The target is a DUF3846 domain-containing protein from Marinobacter, possibly just one domain of it. The site combines a short helix, strand edges and loops, and mixes hydrophobic and charged side chains.

Target sequence: MTNPERTAILIDPAKRTVTEVPYDGTSARFKELTGSERMEATPVINAGPGGRLDEEGFYIEGENLFEGYQYDDSILYDGDALFEHFSFFRFPLYPELVAGPVLIAGVDQDGKSCAPGITAADLQKHITWLGMSPA

Starting nanobody: QVQLQESGGGLVQSGGSLRLSCAASRNISGFQGLGWYRQAPGNQRELVASIYSNGSTNYVDSVKGRFTISRDIAENTVYLQMNSLNPEDTAVYYCKGIALESDTVEDYWGKGTQVTVSS

Predicted complex (target, then binder):
């Protein structure tokens, strides 16, 4: 029996693509897929319309754009990306500008990486692609 | 027009301390990231320390434990506290800001401040 749901969603702002890719949960595979030197993880946040920081710095969640989605996935990213990449995006799973490629991945009952609770097609509908002006 | 202006550079003996300041012409809470770079003669400009809008910080290995980046939103200024300086820290230090402007990401650079560490 194969391990049929070891996938993640790769968001690549340089190519402006959102794709489902095989992912084994390792930092080595993450670095291979993204070209990154580091991997860090942060939980997704509901950052849809209306999402904002209040005056005390606490995040107020926005409108949920994804019917039934539980916001229990992770963003895998390079912690230095803002200063190392020239392609960016915004999307409703994180409140800040995102630089360079990332993976969106879930965690199954055994603690292993698995497909996230959202589809690449649905996520792509809500991505704003951004470039850097020439220096 | 966004402007960044560094200050606080100068000559200091090895083992000494300096605090660099970078004053911004706009609210620094609007930057997605602010950072300090340095460039010694004959070398490429290198990122030394950075602070993201959420307050998280990163440092190059050679300055960890000696340098601290911080910001004061009320003073509209980002700082680099440099302790235990050695001659290898000699460089022009530049402040950089990264901001989302409408539909593009812009970077902004200061003009630099010289730090010289004597043996």
């Amino acid at each position: 029996m194969t391990n049929p749901e070891r996938t993640a969603i790769l968001i690549d702002p340089a190519k402006r693509t959102v794709t489902e890719v095989p992912y084994d949960g390792t930092s080595a595979r993450f670095k291979e897929l993204t070209g990154s030197e580091r991997m860090e993880a942060t939980p997704v946040i509901n950052a849809g319309p209306g999402g904002r920081l209040d005056e005390e710095g606490f995040y107020i969640e926005g409108e949920n754009l994804f019917e039934g989605y539980q916001y229990d996935d992770s963003i895998l990213y390079d912690g230095d990306a803002l200063f190392e990449h020239f392609s960016f995006f915004r999307f409703p799973l994180y409140p800040e500008l995102v630089a360079g490629p990332v993976l969106i991945a879930g965690v199954d009952q055994d603690g292993k990486s698995c497909a996230p609770g959202i589809t690449a097609a649905d996520l792509q509908k809500h991505i704003t692609w951004l470039g850097m002006s020439p220096a | 027009q966004v402007q960044l202006q560094e200050s606080g550079g100068g000559l200091v003996q090895s083992g000494g301390s300096l605090r660099l300041s970078c004053a911004a012409s706009r609210n620094i809470s609007g930057f997605q990231g602010l950072g300090w770079y340095r460039q010694a003669p004959g070398n490429q400009r290198e990122l030394v320390a950075s602070i993201y809008s959420n307050g998280s910080t990163n440092y190059v290995d050679s300055v960890k434990g000696r340098f601290t980046i911080s910001r004061d939103i009320a003073e509209n200024t980002v700082y680099l506290q440099m302790n235990s300086l050695n001659p290898e820290d000699t460089a022009v230090y530049y402040c950089k800001g990264i901001a989302l402007e409408s539909d593009t990401v812009e970077d902004y650079w200061g003009k630099g401040t010289q730090v010289t560490v004597s043996s």

Each effect on binding is a computational call, drawn from predicted structures rather than measurements. Numbering is sequential along each chain. Swaps are always in the binder, and each mutant is compared with the parent, the best design so far. The starting nanobody has no reliable pose.

If the binder undergoes Q32D/N58R, its complex is predicted to form far more readily. A defined pose appears, with D32 in CDR1 against target L97. R58 in CDR2 forms salt bridges with target E40 and D80, which plausibly outweigh repulsion from nearby target R38. This mutant becomes the parent.

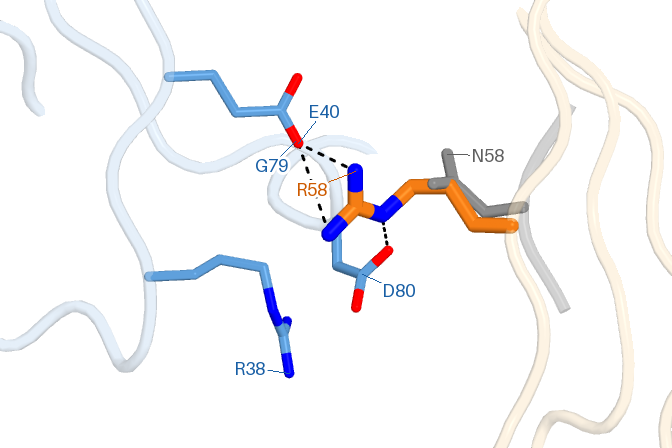
N58R beside target R38, E40, G79 and D80, with the old side chain gray, the new one orange and target residues blue. Dashes in these pictures mark polar contacts in a single prediction; only those that persist from model to model count as bonds in the text.

Judged against the parent, Y52T/S53F/L100A/T104R confers diminished predicted binding. In CDR2, Y52 hydrogen-bonds to the target's G79 backbone and covers its L82 and F83, whereas the shorter threonine only grazes the surface. F53 gives up a hydrogen bond to target E96, and A100 loses target L130. New polar contacts elsewhere apparently cannot compensate.

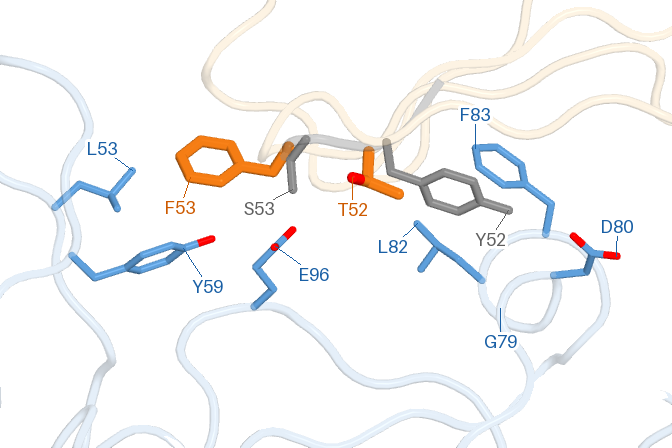
Y52T and S53F with target L53, G79, L82, F83 and E96.

Following L34F/Y52L/R58N, the binder is expected to bind far more weakly. No credible pose remains. The swaps remove both the tyrosine hydroxyl and the arginine that pairs with target E40 and D80, either of which could matter.

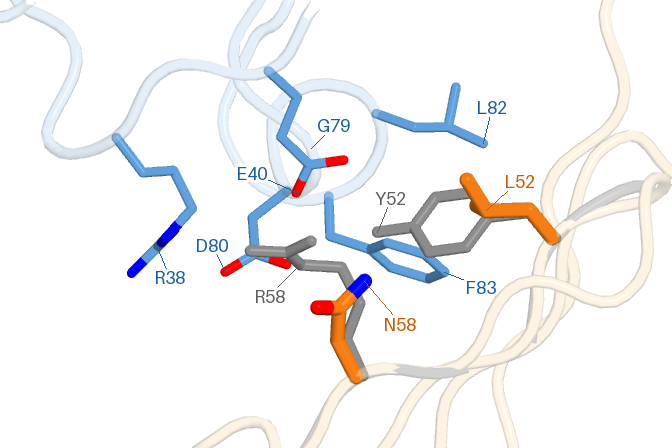
R58N and Y52L laid onto the parent's pose, near target E40, D80, L82 and F83.

When D32E/Y52L/T104V is applied, modelled contact with the target should weaken. L52 keeps target L82 but loses F83 and the hydrogen bond to G79. The longer E32 brings its negative charge near target E96, a likely penalty.

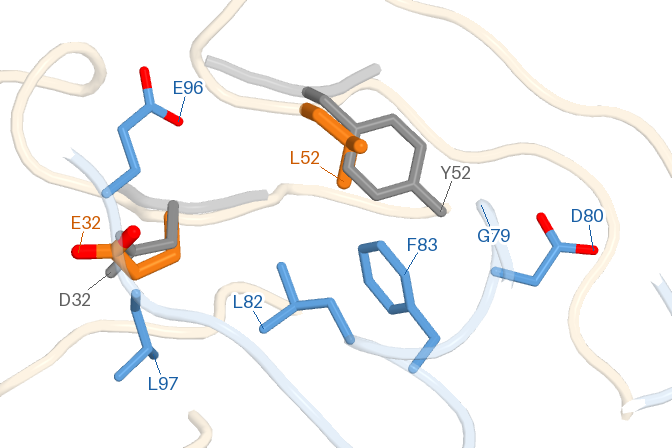
Y52L and D32E with target G79, L82, F83, E96 and L97.

With G33A/N54R, the complex is predicted to form less readily. A33 now rests on target F83, and R54 makes a salt bridge with target E96, where asparagine had no steady partner. Both look like gains, so the contacts do not explain the result.

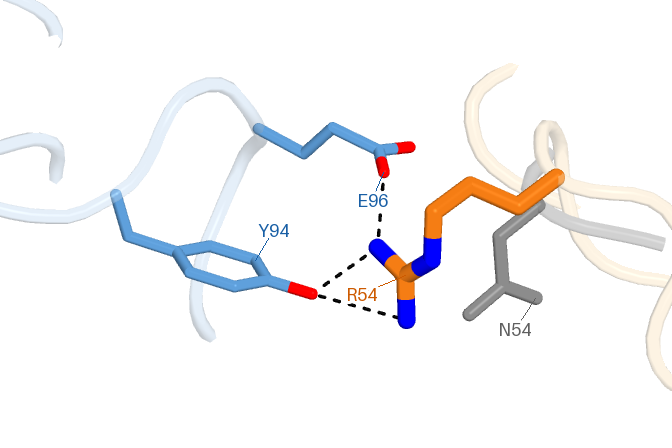
N54R beside target Y94 and E96.

Relative to the parent, G35A/L100W/D107T confers greatly diminished predicted binding. The pose becomes uncertain. G35 lies at the edge of target F83 and L100 sits on target L130, so added bulk at either may crowd the fit.

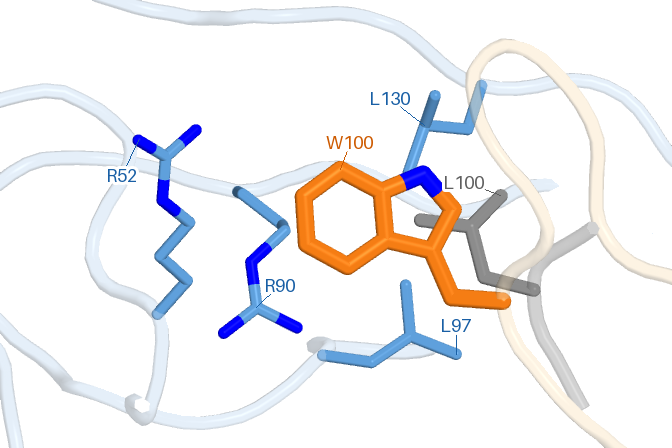
L100W among target R52, R90, L97 and L130.

After L34F/G35D/V105Y, the binder is expected to bind much more weakly. The model cannot place it reliably. In the parent, V105 of CDR3 nestles among target F88, L97 and M132 while its backbone pairs with target G131 and S133. Tyrosine may be too large there, and D35 would put charge near target F83.

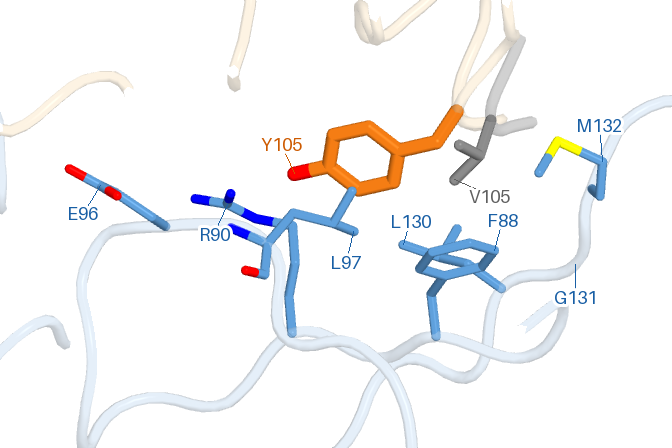
V105Y laid onto the parent's pose, among target F88, L97, G131 and M132.

When D32Y/L34W/R58D is applied, modelled contact should weaken sharply. Again there is no dependable pose. D58 would face the acidic target E40 and D80 with a like charge, though the two new CDR1 rings may also interfere.

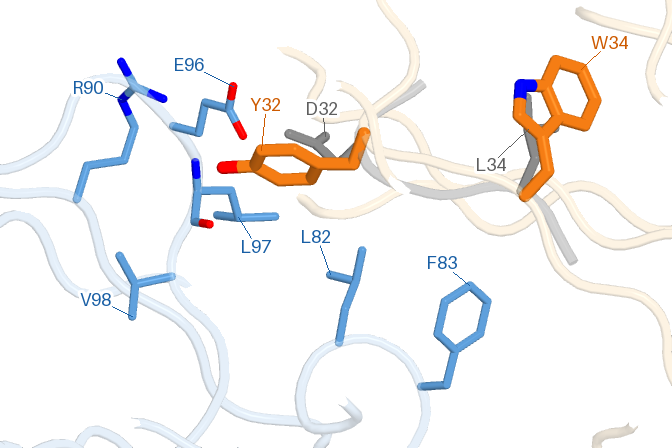
D32Y and L34W laid onto the parent's pose, near target L82, F83, R90 and L97.

If the binder undergoes D32Y/Y52E/T104I/V105L, its complex is predicted to form far less readily. With no settled pose, we can only suspect causes: E52 puts an acid by the target's hydrophobic helix, and L105 reshapes a closely packed side chain.

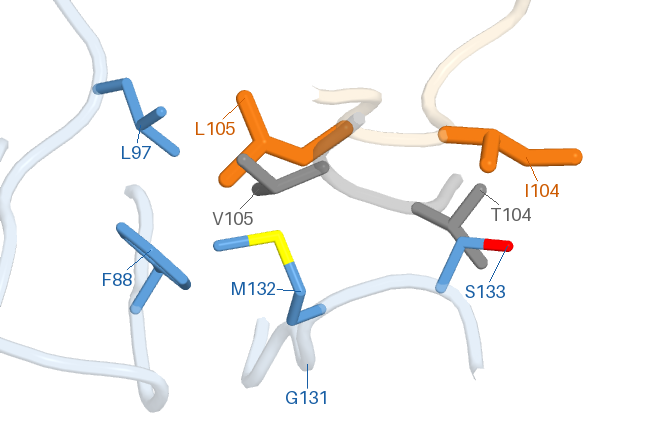
V105L and T104I laid onto the parent's pose, near target F88, L97, M132 and S133.

Against the parent, G35L/S50G/Y52T/E106D confers much poorer predicted binding. Docking becomes unreliable. Three swaps remodel the surface facing target F83, and shortening E106 may break its hydrogen bond to target S133.

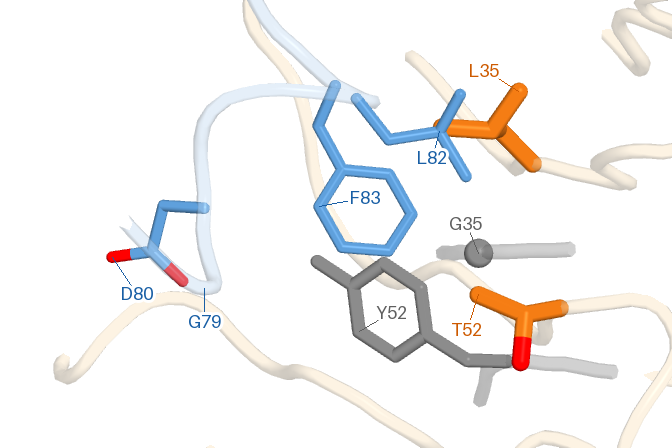
Y52T and G35L with target G79, D80, L82 and F83.

Following D32F/G35L/Y52V, the binder is expected to bind far more weakly. No convincing pose emerges, although every new side chain is hydrophobic. Shape probably matters: valine lacks tyrosine's reach, and leucine needs room that glycine does not.

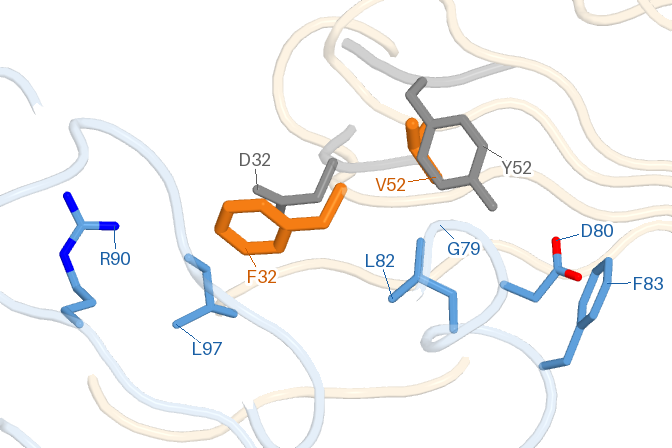
D32F and Y52V with target G79, L82, F83, R90 and L97.

When Y52R/N54R/T104I is applied, modelled contact should strengthen. R52 gives up target F83 but keeps L82 and the G79 hydrogen bond, as suits a long chain with a polar tip. R54 lies along target P95 and E96, with a backbone hydrogen bond to E96, and I104 adds contact with target M132. The swaps share the credit, and this mutant becomes the parent.

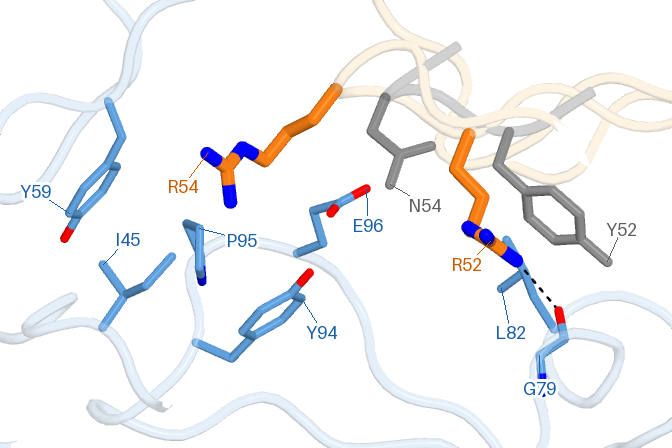
Y52R and N54R with target G79, L82, P95 and E96.

With G33A/E106S, the complex is predicted to form far less readily. S106 loses the glutamate's hydrogen bond to target S133, and I104 slips off target M132. A33 again touches target F83; its presence in two weaker mutants suggests that glycine suits this position better.

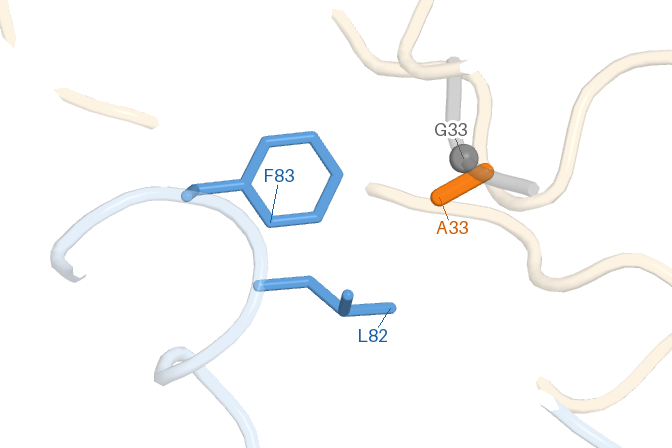
G33A beside target L82 and F83.

Judged against the parent, G33M/L100F/D103Y/V105W confers greatly diminished predicted binding. The pose is no longer trustworthy. Every swap adds bulk, and tryptophan seems especially hard to fit where valine meets target F88, L97 and M132.

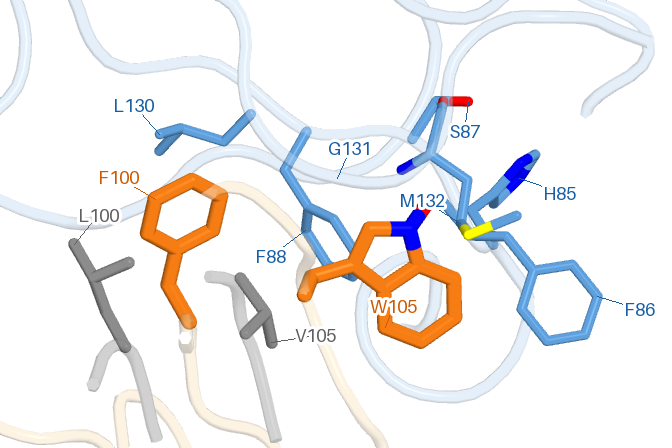
V105W and L100F near target F86, F88, L130 and M132.

After R52L/D107M, the binder is expected to bind much more weakly. M107 gains target F86 and F88, but L52 trades target L82 and the G79 hydrogen bond for F83. R54 also exchanges its backbone hydrogen bond to target E96 for a salt bridge. The CDR2 losses may outweigh the added packing.

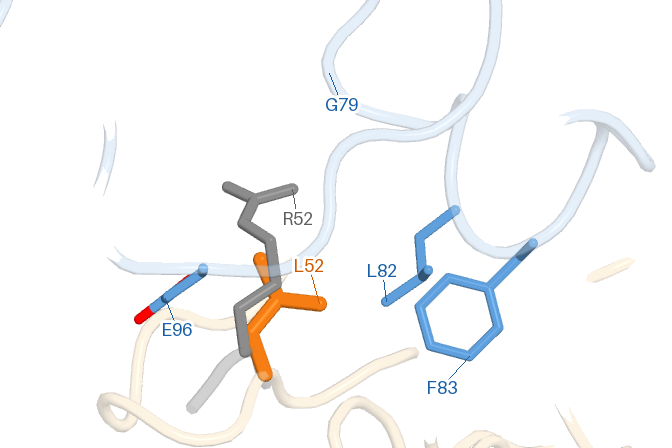
R52L with target G79, L82, F83 and E96.

When L34F/A99L/D103Y/D107L is applied, modelled contact should strengthen. Y103, where aspartate only brushed target L130, covers target T128 and L130 and makes a backbone hydrogen bond with G131. L107 extends from target M132 to F86. F34 and L99 contribute little direct contact, so the CDR3 packing is the likelier cause, despite lost hydrogen bonds from R52 and E106. This mutant becomes the parent.

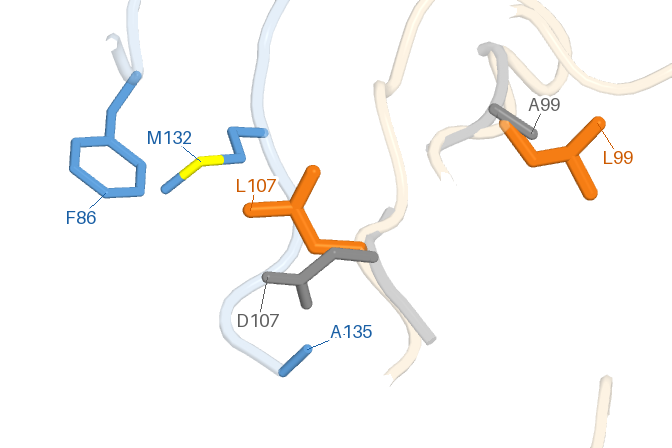
D107L and A99L with target F86, M132 and A135.

If the binder undergoes R52Y/R54N/R58N, its complex is predicted to form far less readily. These swaps restore the original CDR2. Y52 regains its old contacts, but N54 loses its hold on target P95 and E96, and N58 cannot form salt bridges with target E40 and D80. The improved CDR3 apparently cannot make up for this.

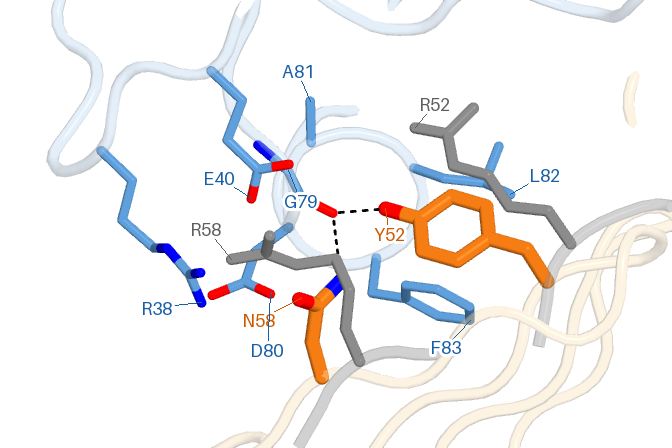
R52Y and R58N with target E40, G79, D80, L82 and F83.

The best design overall carries Q32D/L34F/Y52R/N54R/N58R/A99L/D103Y/T104I/D107L. It has a confidently modelled interface and is predicted to bind far better than the start.

Final nanobody: QVQLQESGGGLVQSGGSLRLSCAASRNISGFDGFGWYRQAPGNQRELVASIRSRGSTRYVDSVKGRFTISRDIAENTVYLQMNSLNPEDTAVYYCKGILLESYIVELYWGKGTQVTVSS

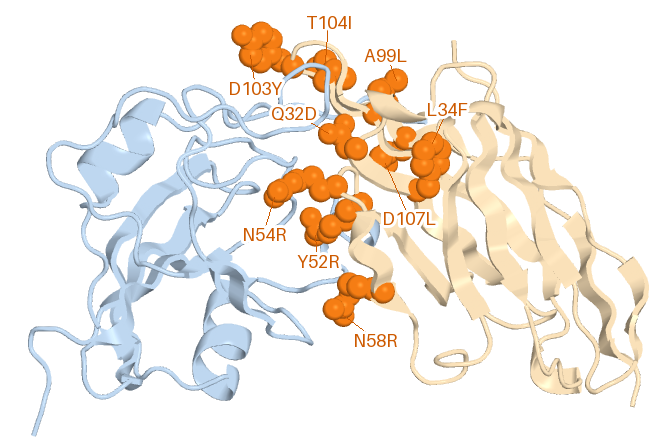
The final complex, with the target pale blue, the binder pale orange and side chains that differ from the start as orange spheres.

The predictions favor a basic CDR2 and a largely hydrophobic CDR3, though no swap was tested alone. Binder position 58 wants arginine for target E40 and D80. Position 52 does best with a long, polar-tipped side chain over target L82, and R54 and S53 hold target E96. Binder D32 pairs with target R90, while Y37, L47, S50 and I98 surround target F83. In CDR3, L100, Y103, I104, V105 and L107 cover the surface around target F86, F88, L130 and M132, with backbone hydrogen bonds to G131 and S133.

The predictions disfavor mutants that remove R58, enlarge G33, G35 or V105, shorten E106, put an aromatic ring at 32 or 100, or place a short or purely aliphatic side chain at 52. Added bulk is favored at the margins of the CDR3 patch, at 103 and 107, around a compact valine at 105.